# Side-chain swaps in a nanobody against a UspA domain-containing protein

Target, a UspA domain-containing protein from Liquorilactobacillus vini: MMKENQPPQLLVCLSNSASNRQTLRLAADLAAGRQAKLSGIYISQSSTLVNDPGLLANFRLAEDLGMKITILYGTDRVHLLSEYAKQKKITTLIYERGYLKG

Starting nanobody, numbered sequentially along the chain: QVQLVESGGGSVQAGGSLRLSCAASGSTASTYNMGWFRQAPGKEREGVAALIPILGLTYYANSVKGRFTVSLDNAKNTVYLQMNSLKPEDTALYYCAATRHWSFDSLNPDLYDYWGQGTQVTVSA

This is the structural model for those sequences.
Amino acid sequence: MMKENQPPQLLVCLSNSASNRQTLRLAADLAAGRQAKLSGIYISQSSTLVNDPGLLANFRLAEDLGMKITILYGTDRVHLLSEYAKQKKITTLIYERGYLKG
Amino acid sequence: QVQLVESGGGSVQAGGSLRLSCAASGSTASTYNMGWFRQAPGKEREGVAALIPILGLTYYANSVKGRFTVSLDNAKNTVYLQMNSLKPEDTALYYCAATRHWSFDSLNPDLYDYWGQGTQVTVSA
């Protein structure tokens, strides 16, 4: 049964960029101001092992800001993000400039 | 959805070695965060090791660090737990688990959505 009167659902896209840190902090501030639920998503286009300390640092920041983080794999980032947002009833999508250029 | 089947459990004397296998089907294991958990009678299930292939990370419980190694064989779609220098305290039912969620506490069983049925490991003194 679908729940009525859910709080706004903000989803922030994680990346390995240094500018992602500001995006994460902005998303947290926005969620607090709107009393919204905040979650994060990382969409990997590679199924092979990638050791990326910058990405890990952004994951740690997102978790410290209270985000539940989901990792998906797929080559069509825009499609995966659209389907995930629809499934999770995301009301606001937050990402840095250039993230959706695929 | 991923399905997980553990194997390789058995009885061994202290100091011995076993390798557990977790065969994944229905999905590619390398796209999940994978974990090994164990539960001894009368105790809570506890995390043993985790592998996050997409991030290139592994985690180990302090009690097994240096003795156990988690790995993934992509060709066989199978996650392994190599257990060396086994102790009676390692006796437990061992579970493989998978999730698409990430947390700094990757050994927390509540993070994991998909579970195998377990394989028994018994270490005698």

All structures and binding outcomes here were predicted, not measured.

## Step 1: P53I and S103I

The binder's P53, in CDR2, had no steady contact, while S103, in CDR3, hydrogen-bonded to target E63. Carrying P53I and S103I, the binder was predicted to bind far worse than the running best, the starting design. It could not be placed reliably. Isoleucine lacks serine's hydroxyl, which may have mattered.

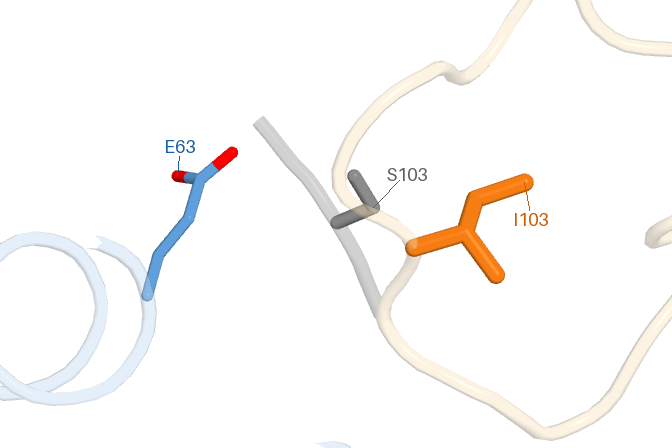
S103I beside target E63, with the old side chain gray, the new one orange and target residues blue. Each close-up shows one of several predicted models, with close polar atoms joined by dashes; a bond that most other predictions lack is treated as absent in the text.

## Step 2: S103G and D105N

Binder S103 bonded to target E63, which D105 only grazed. S103G with D105N versus the running best: weaker in the prediction. The pose was uncertain, and glycine has no side chain to offer E63.

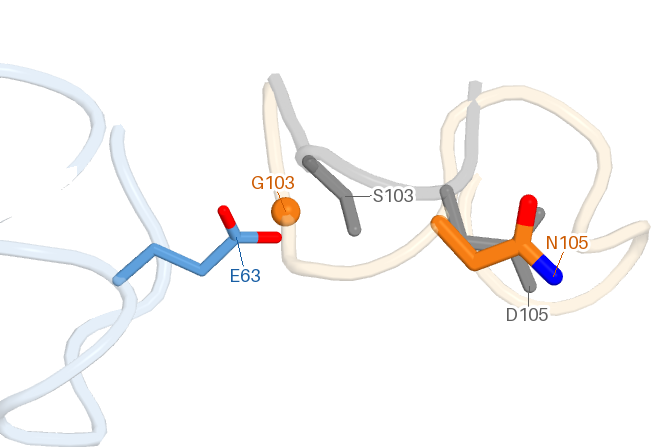
S103G and D105N beside target E63.

## Step 3: L55I and S103A

The binder's L55, in CDR2, brushed target L49, N51, L55, F59 and I71; S103 held target E63. Computed against the running best, L55I with S103A was strongly negative for binding. No dependable pose emerged. Alanine is nearly serine's size, so the hydroxyl may have counted for more than bulk.

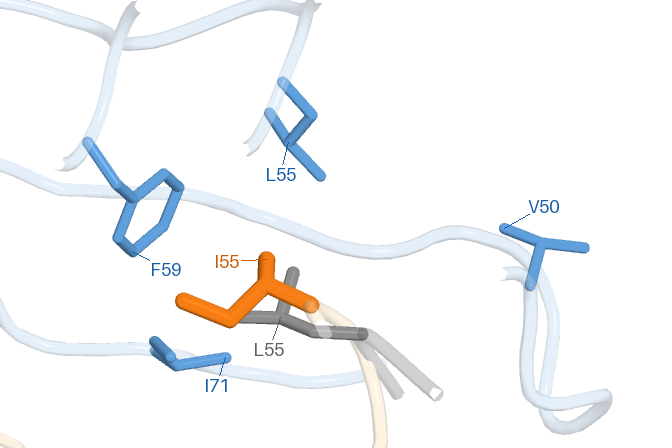
Binder L55I among target V50, L55, F59 and I71.

## Step 4: G56V and H101W

Binder G56 grazed target L49, while H101 lay against target K68 and hydrogen-bonded to T70. Carrying G56V and H101W, the binder was expected to bind much worse than the running best. Its placement was unresolved. Tryptophan may have overcrowded a polar site, or valine may have strained CDR2.

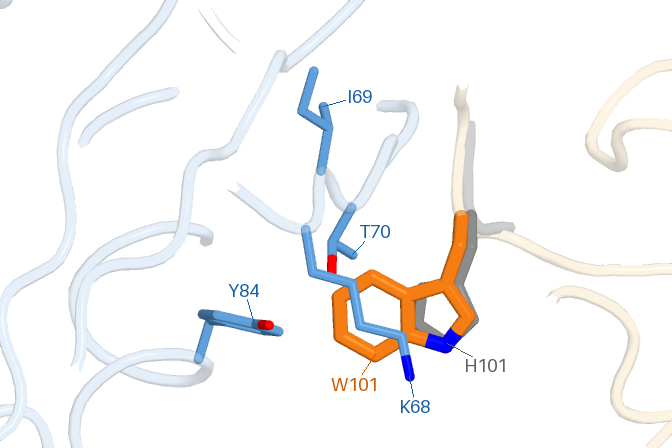
H101W near target K68, I69, T70 and Y84.

## Step 5: P53M and I54E

Binder P53 had no steady partner, and I54 rested on target I71. P53M with I54E versus the running best: far weaker by prediction. No trustworthy pose resulted, perhaps because a charge suits such a hydrophobic surface poorly.

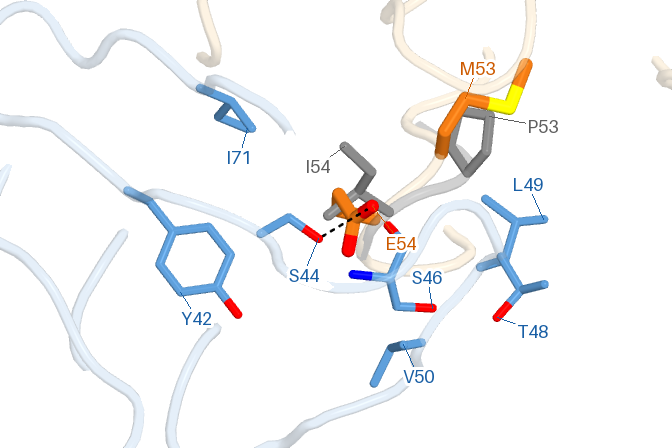
I54E and P53M near target Y42, V50 and I71.

## Step 6: G56R and D105H

Binder G56 and D105 lay at the fringe, skimming target L49 and E63 respectively. Computed against the running best, G56R with D105H was negative for binding. With the pose uncertain, contacts offered no explanation.

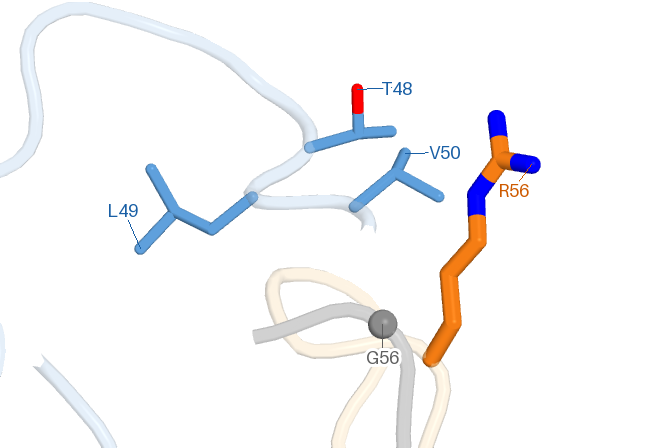
G56R beside target T48, L49 and V50.

## Step 7: N33Y and S103E

Binder N33, in CDR1, grazed target I71, and S103 bonded to E63. Carrying N33Y and S103E, the binder was predicted to fall far below the running best. No clear binding mode appeared. Glutamate would both forfeit the hydroxyl and face a like charge.

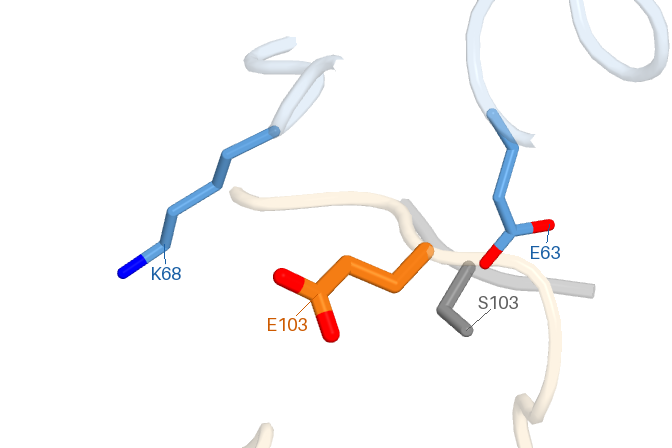
S103E laid onto the earlier design's pose, near target E63 and K68.

## Step 8: T31N and S103E

Binder T31, in CDR1, leaned on target Y73, while S103 engaged E63. T31N with S103E versus the running best: weaker, as modelled. The pose was again doubtful, and the shared glutamate was a plausible cause.

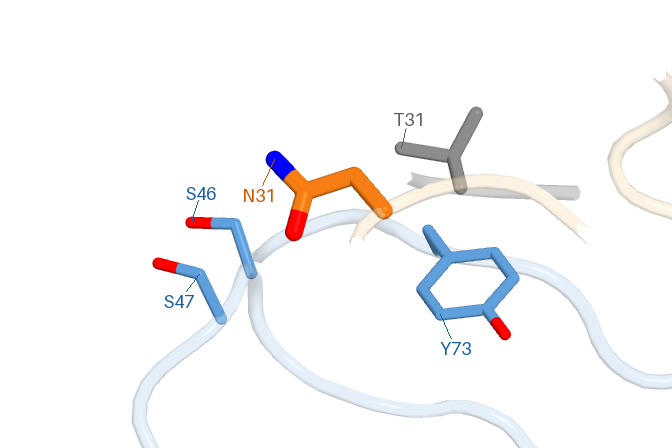
T31N near target S46, S47 and Y73.

## Step 9: T31S and S103G

These swaps altered the same binder contacts, with target Y73 and E63. Computed against the running best, T31S with S103G was sharply negative for binding. The binder found no settled position, possibly because trimming both side chains loosened both contacts.

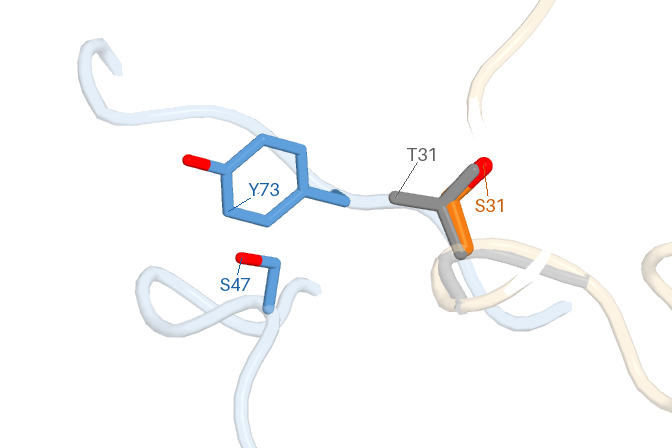
T31S laid onto the earlier design's pose, near target S47 and Y73.

## Step 10: I54Y and S103E

Binder I54 met target I71, and S103 met E63. Carrying I54Y and S103E, the binder was expected to bind far worse than the running best. No reliable pose formed. Since S103E had accompanied losses before, tyrosine's own effect remained unknown.

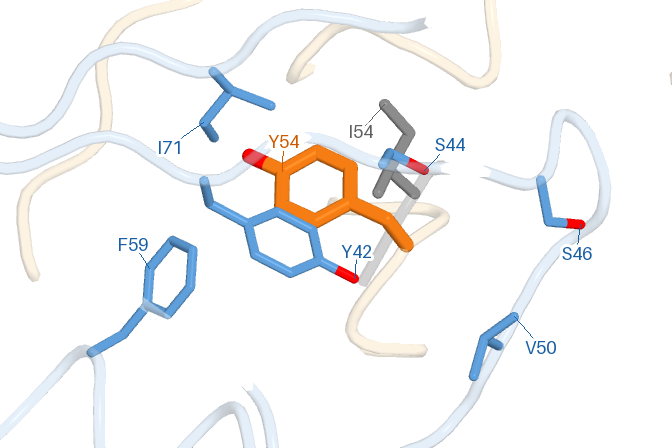
I54Y among target Y42, V50, F59 and I71.

## Step 11: I54L and L55N

Binder I54 rested on target I71, while binder L55 only brushed the nearby surface. I54L with L55N versus the running best: far stronger in the prediction, and both swaps were carried forward.

L54 nestled against target Y42, V50, F59 and I71, and its backbone hydrogen-bonded to Y73 and to the backbone of V50. N55 merely skimmed target L49 and V50. In CDR3, W102 gained contact with target L56, and F104 with target F59. Leucine branches farther from the backbone than isoleucine, which may have let CDR2 seat more closely, although asparagine could also have shaped the loop.

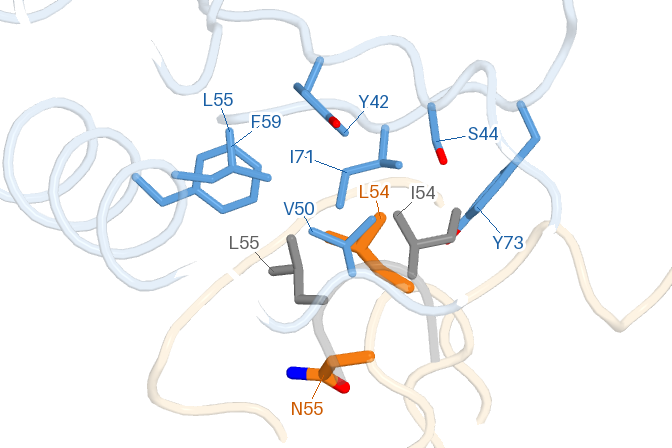
Binder I54L and L55N near target Y42, V50, L55, F59, I71 and Y73.

## Step 12: L54T and F104V

Binder L54 filled that hydrophobic patch; F104 lay against target F59 and R60, its backbone bonded to E63. Computed against the new running best, L54T with F104V was strongly negative for binding. T54 kept only target I71, V104 kept only the backbone bond, and binder R100 lost contact with target L72. Both replacements were probably too short to cover their surfaces.

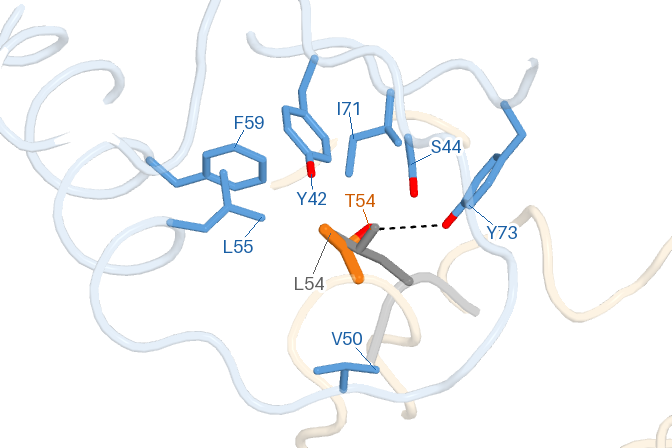
L54T near target Y42, V50, F59, I71 and Y73.

## Step 13: T31R and F104R

Binder T31 touched target Y73, and F104 lay on the helix bearing target F59, R60 and E63. Carrying T31R and F104R, the binder was predicted to bind better than the running best, and replaced it.

R31 still leaned on Y73. R104 kept the backbone bond to E63, lay along R60 and E63, hydrogen-bonded to the backbone of R60, and formed salt bridges with target E63 and D64. Binder W102 also gained contact with R60 and E63. Charge pairing was the likeliest benefit, though neither swap was tested alone.

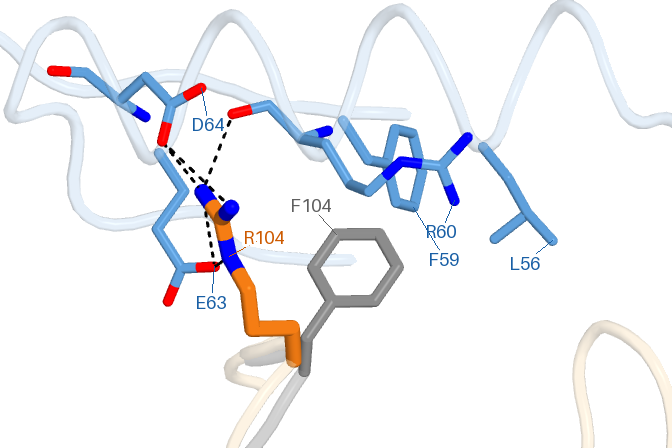
F104R beside target F59, R60, E63 and D64.

## Step 14: L54I and R104L

Binder L54 engaged target Y42, V50, F59 and Y73, while R104 paired with E63 and D64. L54I with R104L versus the running best: weaker by prediction. I54 touched Y42, F59 and I71 but lacked leucine's backbone bonds. L104 retained R60 and the backbone bond to E63, without salt bridges, and binder R100 lost target L72. Hydrophobic contact apparently did not replace the polar bonds.

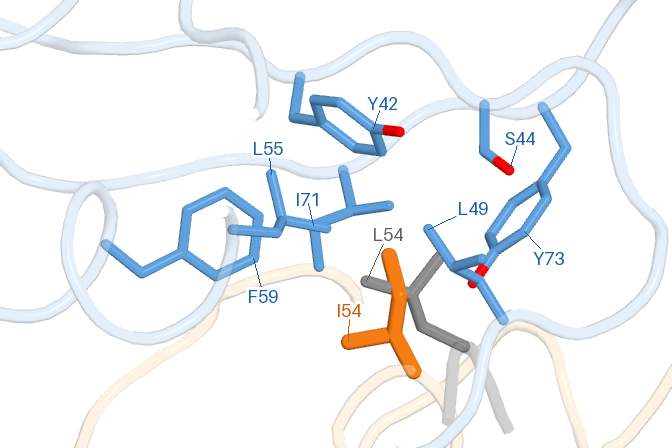
L54I among target Y42, F59, I71 and Y73.

## Step 15: N55Y and R100Y

Binder N55 skimmed target L49, V50 and L56. R100, in CDR3, paired backbone to backbone with target I71 and rested on L72. Computed against the running best, N55Y with R100Y was heavily negative for binding. Yet Y100 preserved those interactions, and Y55 lay against target L55, L56 and F59, hydrogen-bonding to the backbone of L56. The contacts did not explain the loss.

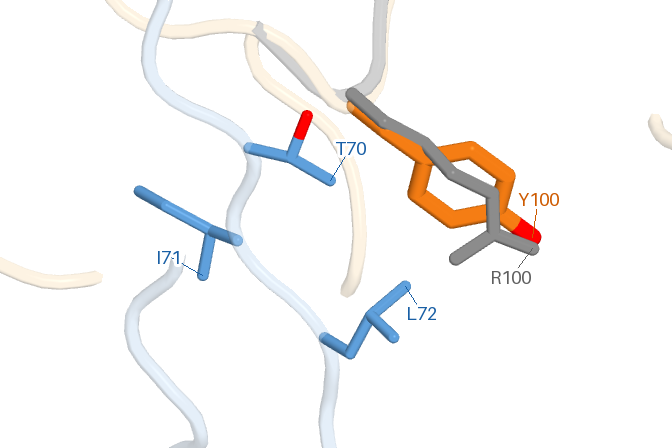
R100Y beside target T70, I71 and L72.

## Step 16: S30R and S103G

Binder S30, in CDR1, grazed target Y73, and S103 still bonded to E63. Carrying S30R and S103G, the binder was expected to bind much worse than the running best. Its pose became uncertain, suggesting that even the improved interface might depend on serine at 103.

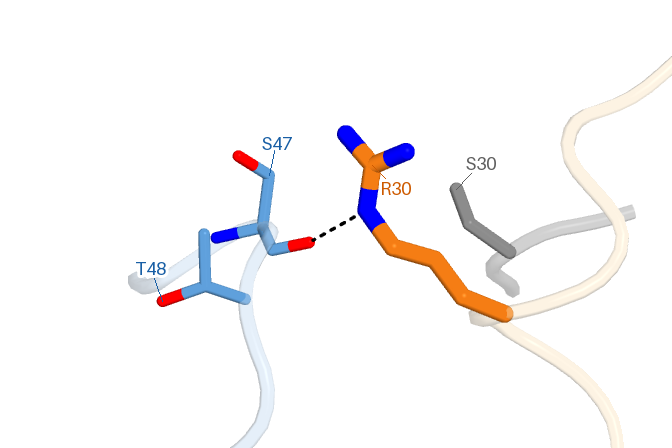
S30R near target S47 and T48.

## Step 17: W102Y and S103R

Binder W102 spanned target F59, R60, E63, I69 and I71, pairing backbones with I69; S103 bonded to E63. W102Y with S103R versus the running best: far weaker, as modelled.

Y102 kept the backbone pairing but lost R60 and E63. R103 touched E63 without a hydrogen bond or salt bridge. Binder L54 lost its side-chain contact with target V50, and H101 and R104 lost bonds to the target backbone at I69 and R60 respectively. The smaller ring and longer neighbour may have unseated the loops.

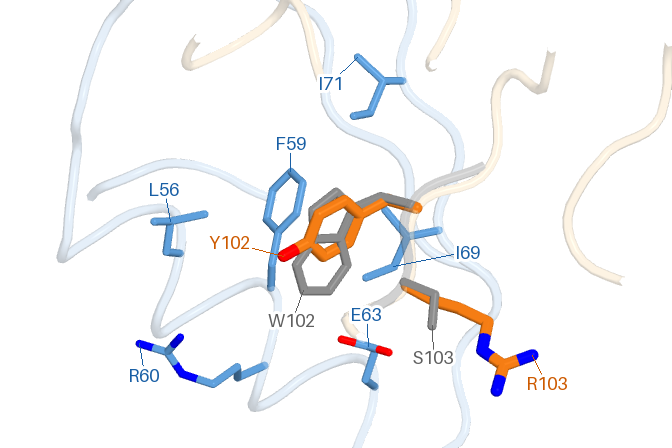
W102Y and S103R near target F59, R60, E63, I69 and I71.

## Step 18: S103G and R104N

Binder S103 and R104 both engaged target E63, with R104 also reaching R60 and D64. Computed against the running best, S103G with R104N was strongly negative for binding. No credible pose remained, plausibly because the acidic patch lost both hydroxyl and positive charge.

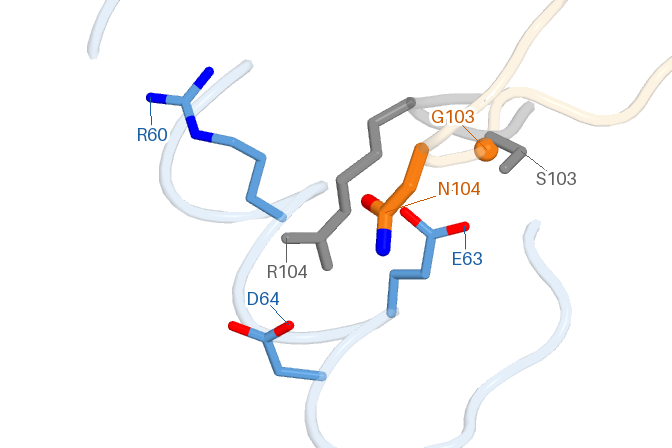
R104N and S103G laid onto the earlier design's pose, near target R60, E63 and D64.

## Step 19: L54I and R100N

Binder L54 bonded through its backbone to target V50 and Y73, while R100 held I71 and L72. Carrying L54I and R100N, the binder was predicted to bind far worse than the running best. I54 touched target Y42, L49, L55, F59 and I71 but again lacked those bonds. N100 kept the I71 pairing and lost L72. Both losses probably contributed.

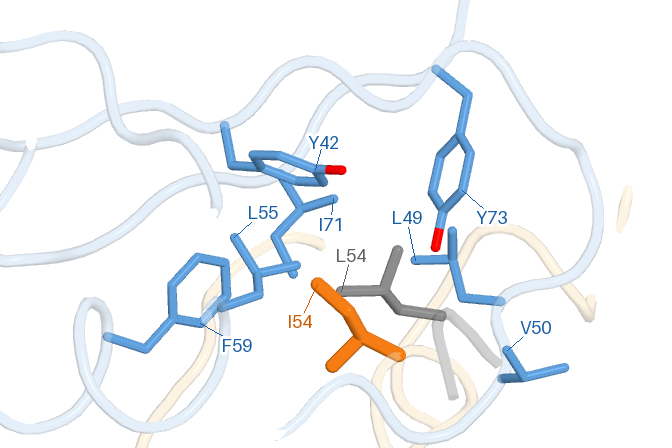
L54I among target Y42, L49, V50, L55, F59, I71 and Y73.

## The design with T31R, I54L, L55N and F104R

The best design came from step 13. It was predicted to bind far better than the start, with a confidently modelled interface.

Final sequence: QVQLVESGGGSVQAGGSLRLSCAASGSTASRYNMGWFRQAPGKEREGVAALIPLNGLTYYANSVKGRFTVSLDNAKNTVYLQMNSLKPEDTALYYCAATRHWSRDSLNPDLYDYWGQGTQVTVSA

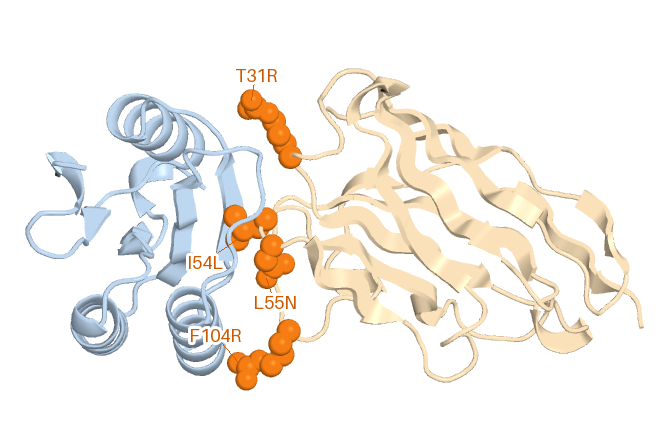
The final complex, with the target pale blue, the binder pale orange and side chains differing from the start as orange spheres.

## What the target wants

The predictions favored a CDR3 bridging the target's strand and helix. Along the strand, binder R100 and W102 paired backbones with target I71 and I69, while H101 offered a polar ring to K68 and T70. Position 102 appeared to need a broad aromatic side chain reaching across to the helix. There, target E63 and D64 favored a small hydroxyl at binder 103 and a long, positive side chain at 104.

In CDR2, the predictions favored leucine at 54, covering target Y42, V50 and F59 while its backbone bonded to V50 and Y73. N55 and R31 accompanied the gains, with their separate contributions unknown.

Because swaps always came in pairs, the cautions are inferences. The predictions argued most consistently against replacing S103, and also against beta-branched or acidic residues at 54, short or uncharged ones at 104, and replacing R100, H101 or W102. Extra contacts, as Y55 showed, did not guarantee better predicted binding.